A glutamate on a helix of the molybdenum cofactor carrier stood out at this site: three side chains from the starting nanobody's CDR3 converged on it. Two target loops and a small hydrophobic patch made up much of the remaining surface. All structures and effects on binding were computed with a model, and none was measured.

Target sequence: MSLLLRKIISGGQTGADMGALVSARELRIESGGVAPKGWLTEIGPQEALLRSFGLLECEEDGYPARTRRNVIDSDGTLVIGPYRSGGTRLTVETAAQFHKPLFLVPCPDPPNAAPDPVYVDRFRTWLDHHSIQVLNVAGSRESQTSGIEEFTHAFLVVALGSAHH

Starting nanobody: DVQLVESGGGLVQAGGSLRLSCAASGFTFSSHFIYWGRQAPGKGREWVSGISGSGNNTAYASSVKGRFTISRDNAKNTLYLQMNNLKPEDTALYYCARYNRGENRGAYWGQGTQVTVSS

Predicted complex (target, then binder):
């Protein structure tokens, strides 16, 4: 059981990013991160919502700048879903460039699948091994992988929901 | 409107059994991962067990594995938790939950059903 995890951050996008922020709130773990300039998401600006999760606005335009900043500002990154393309690939590449720990969870199949206990156990071990205090969470947008927000929430609740008792 | 209504709680002696039910309405039940959580007096909310939409995949907290069995009946829109070999530390308010992505984003919880295990 890791007592070191104190904060979960994301970029505030739909999908995995939002699933992480809602999970943090439910688990009573501090949330935060950096949103793109203009508080942009694929469904438009979401300033009030993202501020309510403790996000700050990036001073640079576009999704890549805030993606890199969230990786750099964390102790490690959890990636949920496909990671070989799109913005999730940038997250993986940035983690490698800055020598930040990375943990990869495959896309659920079907979308309403229970989190795989093997990945849950490995994730907990990874958190302990790397002494993660600030966890960045990344993955697909909801339009890219339908159901990924719900799955990200399920994964984090299962992985962390009994550990902070 | 989404509704989750728990029942089946009560007072039971240590070593005993209870079966909890969660009646669901207002959504396509079979399309959702659903789970049980519990909250003991003075403690934070604890995840207990979850089940996939089809019912084919389950997960359990280590504290209940081997003693509790989650199941669902998609034809009846009902989630179950069979609790065996109950211990005093299982005393809690038990609730079922699903994730709501819409306007009231987050876990939607039922009101819960009280389980009290006497020693």
């Amino acid at each position: 059981m890791s007592l070191l995890l104190r904060k979960i951050i994301s970029g505030g996008q739909t999908g995995a990013d939002m699933g992480a922020l809602v999970s943090a709130r439910e688990l009573r773990i501090e949330s935060g991160g950096v949103a793109p300039k203009g508080w942009l998401t694929e469904i438009g600006p979401q300033e009030a919502l993202l501020r309510s999760f403790g996000l700050l606005e990036c001073e640079e335009d576009g999704y890549p700048a805030r993606t890199r900043r969230n990786v750099i500002d964390s102790d490690g990154t959890l990636v949920i879903g496909p990671y070989r393309s799109g913005g999730t690939r940038l997250t993986v590449e940035t983690a490698a460039q800055f020598h930040k720990p990375l943990f990869l969870v495959p896309c659920p199949d079907p979308p309403n699948a229970a989190p795989d206990p093997v990945y849950v156990d490995r994730f907990r071990t990874w958190l302990d091994h790397h002494s993660i205090q600030v966890l960045n969470v990344a993955g697909s947008r909801e339009s890219q992988t339908s159901g990924i927000e719900e799955f990200t929430h399920a994964f984090l609740v299962v992985a962390l929901g009994s550990a902070h008792h | 409107d989404v509704q989750l209504v728990e029942s089946g709680g009560g007072l039971v002696q240590a070593g005993g059994s209870l079966r909890l039910s969660c009646a669901a309405s207002g959504f396509t039940f079979s399309s959702h991962f659903i789970y049980w959580g519990r909250q003991a007096p003075g403690k934070g909310r604890e995840w207990v067990s979850g089940i996939s939409g089809s019912g084919n995949n389950t997960a359990y907290a280590s504290s209940v594995k081997g003693r509790f069995t989650i199941s669902r009946d998609n034809a009846k829109n009902t989630l179950y938790l069979q609790m065996n070999n109950l211990k005093p530390e299982d005393t809690a308010l038990y609730y079922c939950a699903r994730y709501n992505r819409g306007e009231n984003r987050g876990a939607y919880w039922g009101q819960g059903t009280q389980v009290t295990v006497s020693s």

Residues are numbered sequentially along each chain, not by an antibody scheme. The glutamate was the target's Glu149, met by the binder's Tyr99, Arg101 and Arg105. Every swap was made in the binder and judged against the parent sequence, meaning the best design up to that point.

Trial 1 put alanine in place of Phe33, in CDR1, and was predicted to weaken binding greatly. The phenyl ring had rested against the target's Ala114, Pro115 and Ala154, bridging a loop and a helix. The variant could not be placed reliably on the target, probably because a methyl group is too small to span that nonpolar surface.

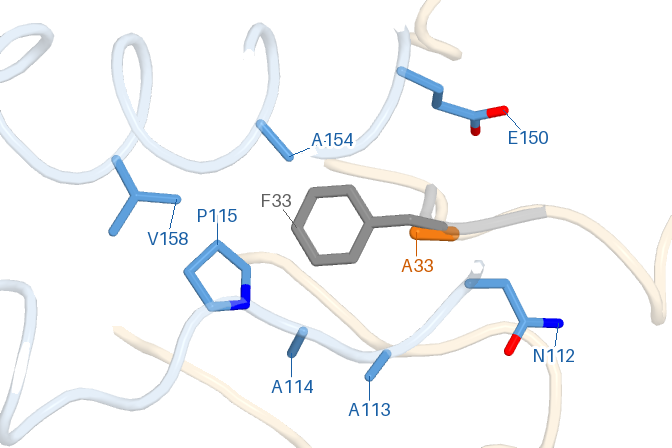
Alanine (orange) in place of Phe33 (gray), overlaid on the parent's pose, with target residues including Ala114, Pro115 and Ala154 in blue. The close-ups each come from a single predicted structure, whose polar contacts are dashed; some don't hold up in repeat predictions, and the text doesn't count them.

Trial 2 combined glycine in place of Ser31 with tryptophan in place of Tyr99, giving a far poorer predicted binder. In CDR1, the backbone of Ser31 had hydrogen-bonded to the target's Asn112. Tyr99 had lain against the target's Val22, Glu149, Glu150 and His153, with a hydrogen bond to Glu149. The larger indole may have fitted badly, but there was no dependable pose to inspect, and the swaps were not tested separately.

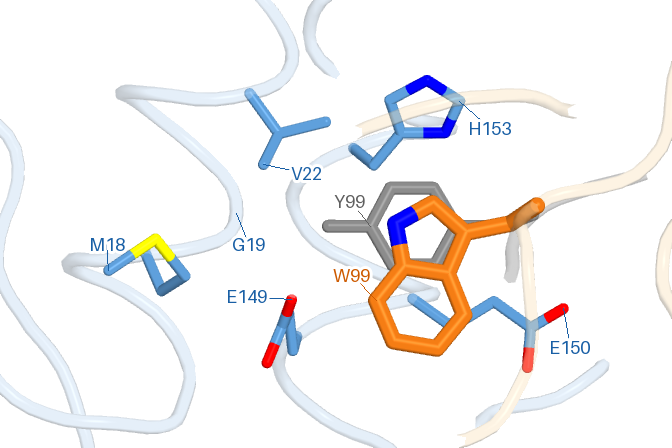
Tryptophan in place of Tyr99, beside the target's Val22, Glu149, Glu150 and His153.

In trial 3, serine in place of Gly53 and tyrosine in place of Arg105 were predicted to destabilize the complex severely. Gly53, in CDR2, had only grazed the target's Asn112, whereas Arg105 had covered the target's Met18 and Val22 and formed a salt bridge with Glu149. A neutral tyrosine cannot supply that charge pair, though the new arrangement was uncertain and either swap could have been responsible.

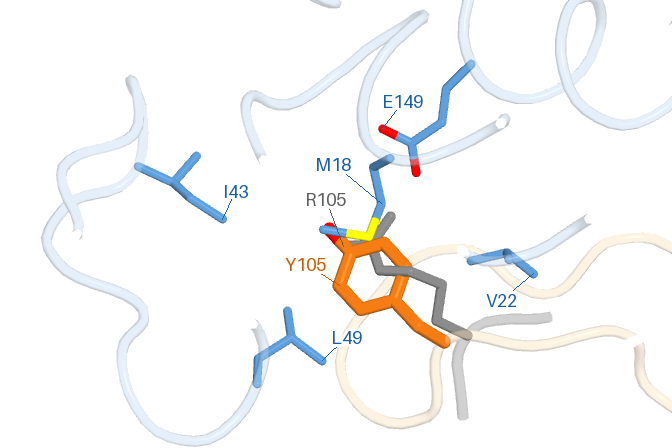
Tyrosine in place of Arg105, near the target's Met18, Val22 and Glu149.

Leucine in place of Tyr99, alone in trial 4, was expected to hurt badly. Leucine has neither the ring that had met the target's Val22 and His153 nor a hydroxyl to offer Glu149. With no trustworthy pose for the variant, it could only be inferred that the starting design depended on one or both.

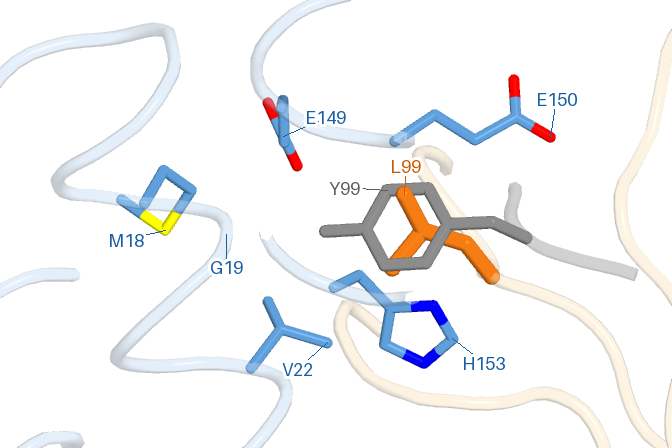
Leucine in place of Tyr99, among the target's Val22, Glu149, Glu150 and His153.

Trial 5 introduced serine in place of Asn57 and tyrosine in place of Arg101, and the pair was predicted to strengthen binding. In CDR2, Asn57 had scarcely reached the target's Ala114, while the shorter serine hydrogen-bonded to that residue's backbone. Tyr101 traded the arginine's salt bridge with the target's Glu142 for a hydrogen bond, lay along Glu142, Glu149 and Glu150, and bonded to the Glu150 backbone. Either set of contacts could have explained the gain, and both swaps entered the parent sequence.

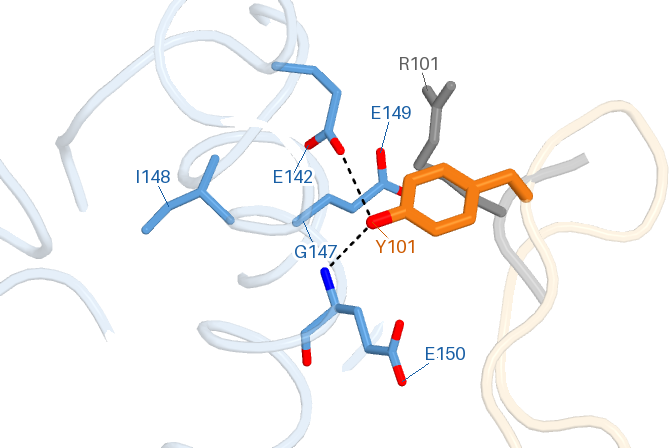
Tyrosine in place of Arg101, with the target's Glu142, Glu149 and Glu150.

With histidine in place of Ser31 and arginine in place of Tyr99, trial 6 produced a much poorer predicted binder. The model found no convincing pose, so the fate of the hydrogen bonds to the target's Asn112 and Glu149 was unknown. Arginine might seem suited to the nearby glutamates, but any attraction was apparently not enough in this pairing.

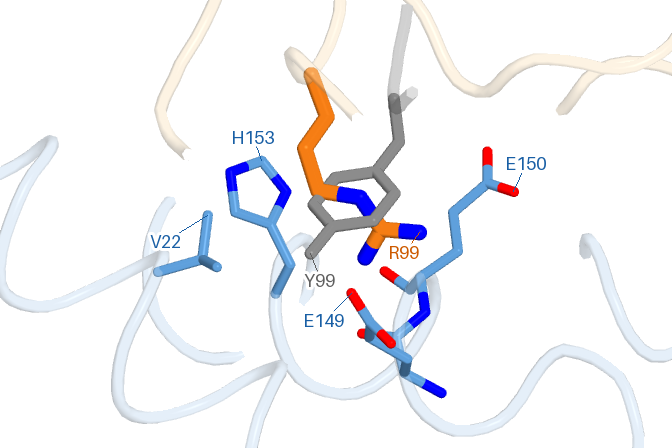
Arginine in place of Tyr99, next to the target's Val22, Glu149, Glu150 and His153.

Trial 7 put asparagine in place of Thr58 and arginine back in place of Tyr101, a combination expected to help. Arg101 gave up the tyrosine's contacts with the target's Glu150 but formed salt bridges with Glu142 and Glu149, a natural match for this acidic patch. In CDR2, Asn58 brushed the target's Ala114, as threonine had, and also Pro117. Both were carried forward. The parent sequence now differed from the start only by Ser57 and Asn58, so those two together were favorable without Tyr101.

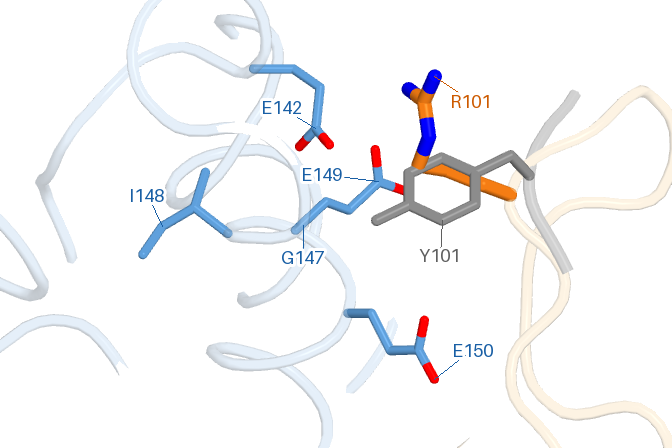
Arginine in place of Tyr101, alongside the target's Glu142, Glu149 and Glu150.

Phenylalanine in place of Ser57 and arginine in place of Ala107, in trial 8, were predicted to weaken binding sharply. Ser57 had bonded to the backbone of the target's Ala114, and Ala107, in CDR3, had sat just within reach of the target's Glu26 and His153. Both swaps put bulk where a small residue had been, so crowding was plausible, although no reliable structure showed it.

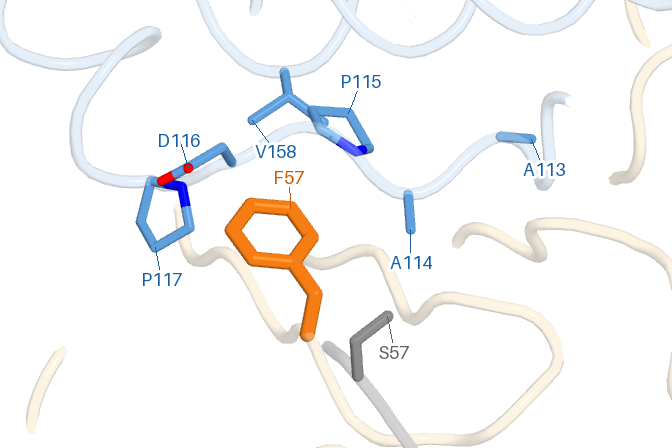
Phenylalanine in place of Ser57, by the target's Ala113, Ala114, Pro115 and Pro117.

Trial 9 paired asparagine in place of Ser57 with arginine in place of Tyr99 and was expected to hurt a great deal. The side chains that had bonded to the target's Ala114 and Glu149 were both replaced, and the binding mode was left unresolved. Since the starting design had tolerated Asn57, suspicion fell mainly on Arg99.

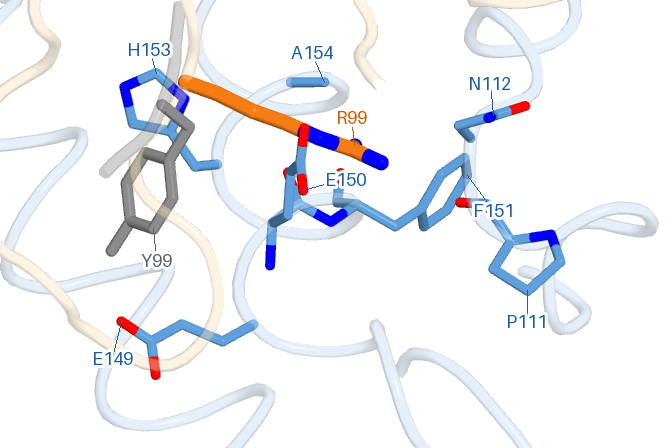
Arginine in place of Tyr99, overlaid on the parent's pose, with the target's Glu149, Glu150, His153 and Ala154.

In trial 10, lysine in place of Tyr99 was predicted to destabilize the complex markedly, and no credible pose emerged. This single swap suggested that a flexible, charged chain was a poor substitute for the ring against the target's Val22 and His153, even with two glutamates close by.

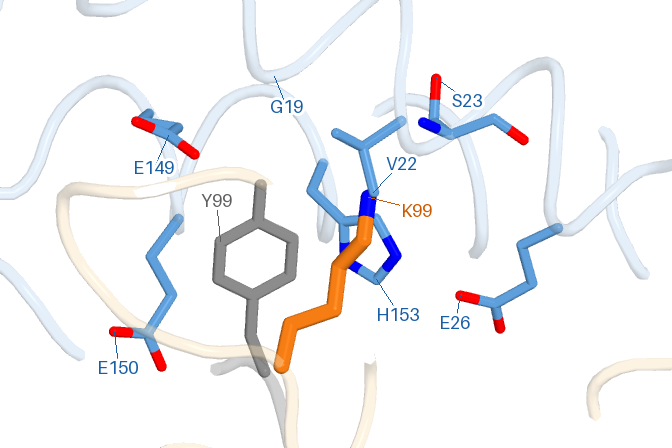
Lysine in place of Tyr99, overlaid on the parent's pose, near the target's Val22, Glu26, Glu149 and His153.

Trial 11 put glycine in place of Ser52, in CDR2, and yielded a far better predicted binder. Serine had pressed against the target's Ala113, whereas glycine only skimmed Asn112, Ala113 and Ala114. The new contact appeared next door, where the binder's Gly53 formed a backbone-to-backbone hydrogen bond with Asn112. Removing the side chain probably gave CDR2 the room or flexibility to meet the target's main chain. Gly52 joined the parent sequence.

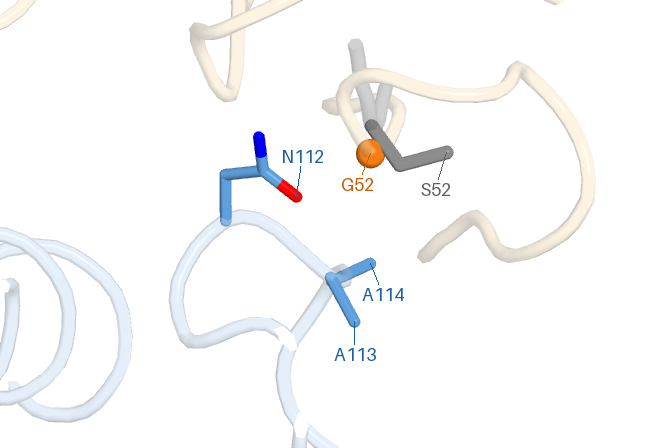
Glycine in place of Ser52, facing the target's Asn112, Ala113 and Ala114.

Serine in place of Gly53 and proline in place of Tyr99 came together in trial 12 and were predicted to weaken binding drastically. Serine may have disturbed the backbone geometry behind the new bond to the target's Asn112, while proline may have distorted CDR3 as well as giving up the tyrosine's packing. The modelled complex was too uncertain to distinguish these explanations.

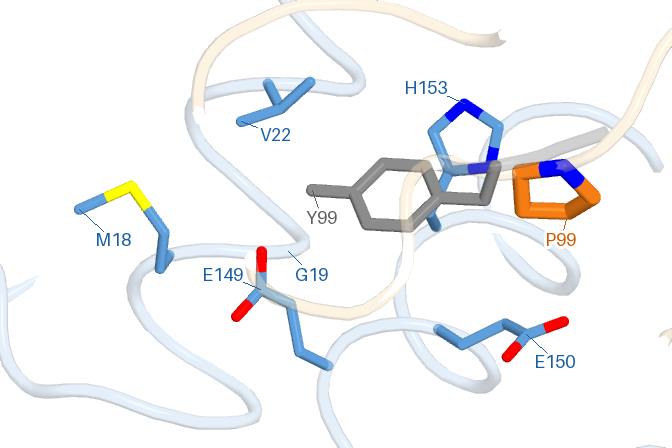
Proline in place of Tyr99, overlaid on the parent's pose, with the target's Val22, Glu149, Glu150 and His153.

Trial 13, with serine in place of Phe33, was expected to hurt substantially. Serine hydrogen-bonded to the backbone of the target's Asn112 but lost the ring's contacts with Ala114, Pro115 and Ala154. The binder shifted, and its framework residue Trp47 lost both its packing and its backbone hydrogen bond with the target's Gly161. Read alongside the alanine variant, this suggested that the ring helped position the whole nanobody.

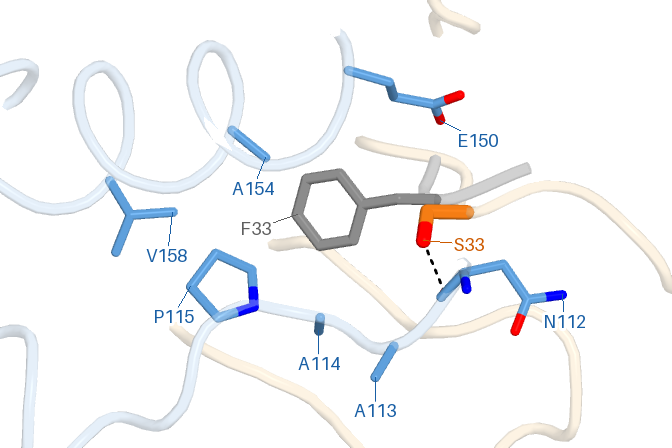
Serine in place of Phe33, beside the target's Asn112, Ala114, Pro115 and Ala154.

In trial 14, histidine in place of Tyr35 and tyrosine in place of Arg101 made a poorer predicted binder. Tyr35, in CDR1, had hydrogen-bonded to the target's Glu26 and leaned on His153; the shorter histidine did neither and touched Ala154 instead. Tyr101 made the same contacts as in trial 5, at the cost of a salt bridge with Glu149. Because Tyr101 had once been part of a favorable pair, His35 was the likelier cause, though it was not isolated.

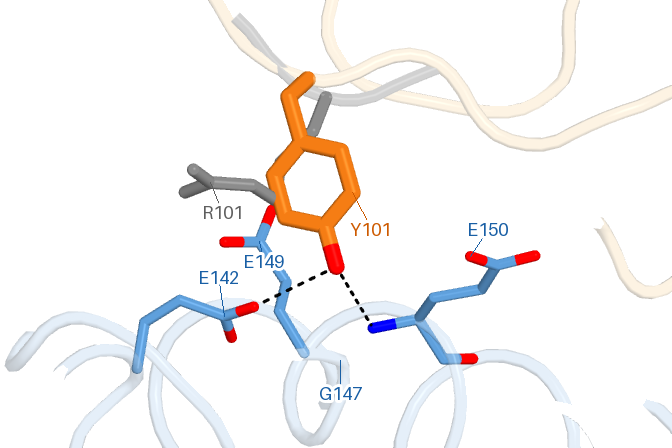
Tyrosine in place of Arg101, near the target's Glu142, Gly147, Glu149 and Glu150.

Trial 15 again put leucine in place of Tyr99, and predicted binding was essentially unchanged. Leucine lost the hydrogen bond but still met the target's Val22, Glu149, Glu150 and His153. Elsewhere in the binder, Ala107 settled against the target's Glu26, and Arg105 lost its packing against Glu149. The parent sequence kept tyrosine. The same swap had been very costly in trial 4, so the three intervening CDR2 swaps had presumably made the complex less dependent on that side chain.

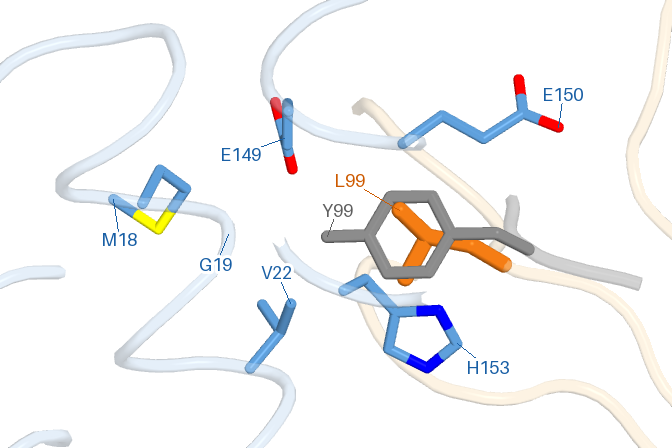
Leucine in place of Tyr99, surrounded by the target's Val22, Glu149, Glu150 and His153.

The best design overall came from trial 11 and was a far better predicted binder than the start, with a confidently modelled interface. It carried glycine in place of Ser52, serine in place of Asn57 and asparagine in place of Thr58.

Final nanobody: DVQLVESGGGLVQAGGSLRLSCAASGFTFSSHFIYWGRQAPGKGREWVSGIGGSGNSNAYASSVKGRFTISRDNAKNTLYLQMNNLKPEDTALYYCARYNRGENRGAYWGQGTQVTVSS

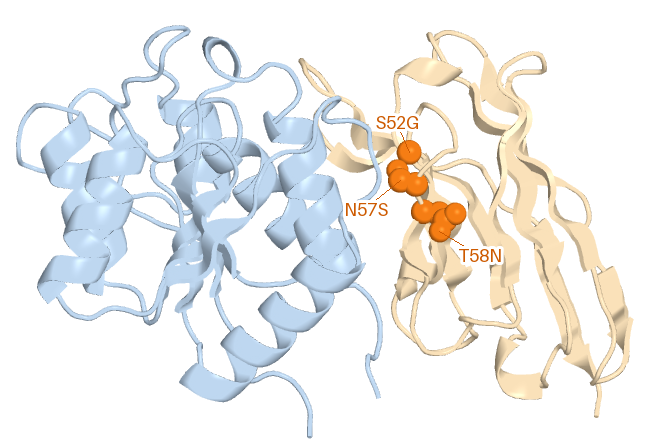
The final complex, with the target in pale blue, the binder in pale orange and the side chains that differ from the start as orange spheres.

Against the target loop around Asn112 and Ala114, the predictions favored small binder residues that allow hydrogen bonds to the target's backbone: glycine at 52 and 53, and serine at 57. Only Gly52 was tested alone, and the light contacts of Asn58 explained little. In CDR1, they favored a large nonpolar ring at 33 and, less certainly, a tyrosine at 35 that reaches the target's Glu26. The binder's Trp47, never varied, covered the target's Val157, Val158 and Gly161.

Around the target's Glu149, the favored design had arginines at 101 and 105, with tyrosine a plausible alternative at 101. Position 99 called for an uncharged side chain that packs well: tyrosine, or leucine once the CDR2 swaps were present. The predictions argued against small residues at 33 and positive charge at 99. On the weaker evidence of paired swaps, they also disfavored tryptophan or proline at 99, serine at 53, loss of the charge at 105, and bulk at 57 or 107.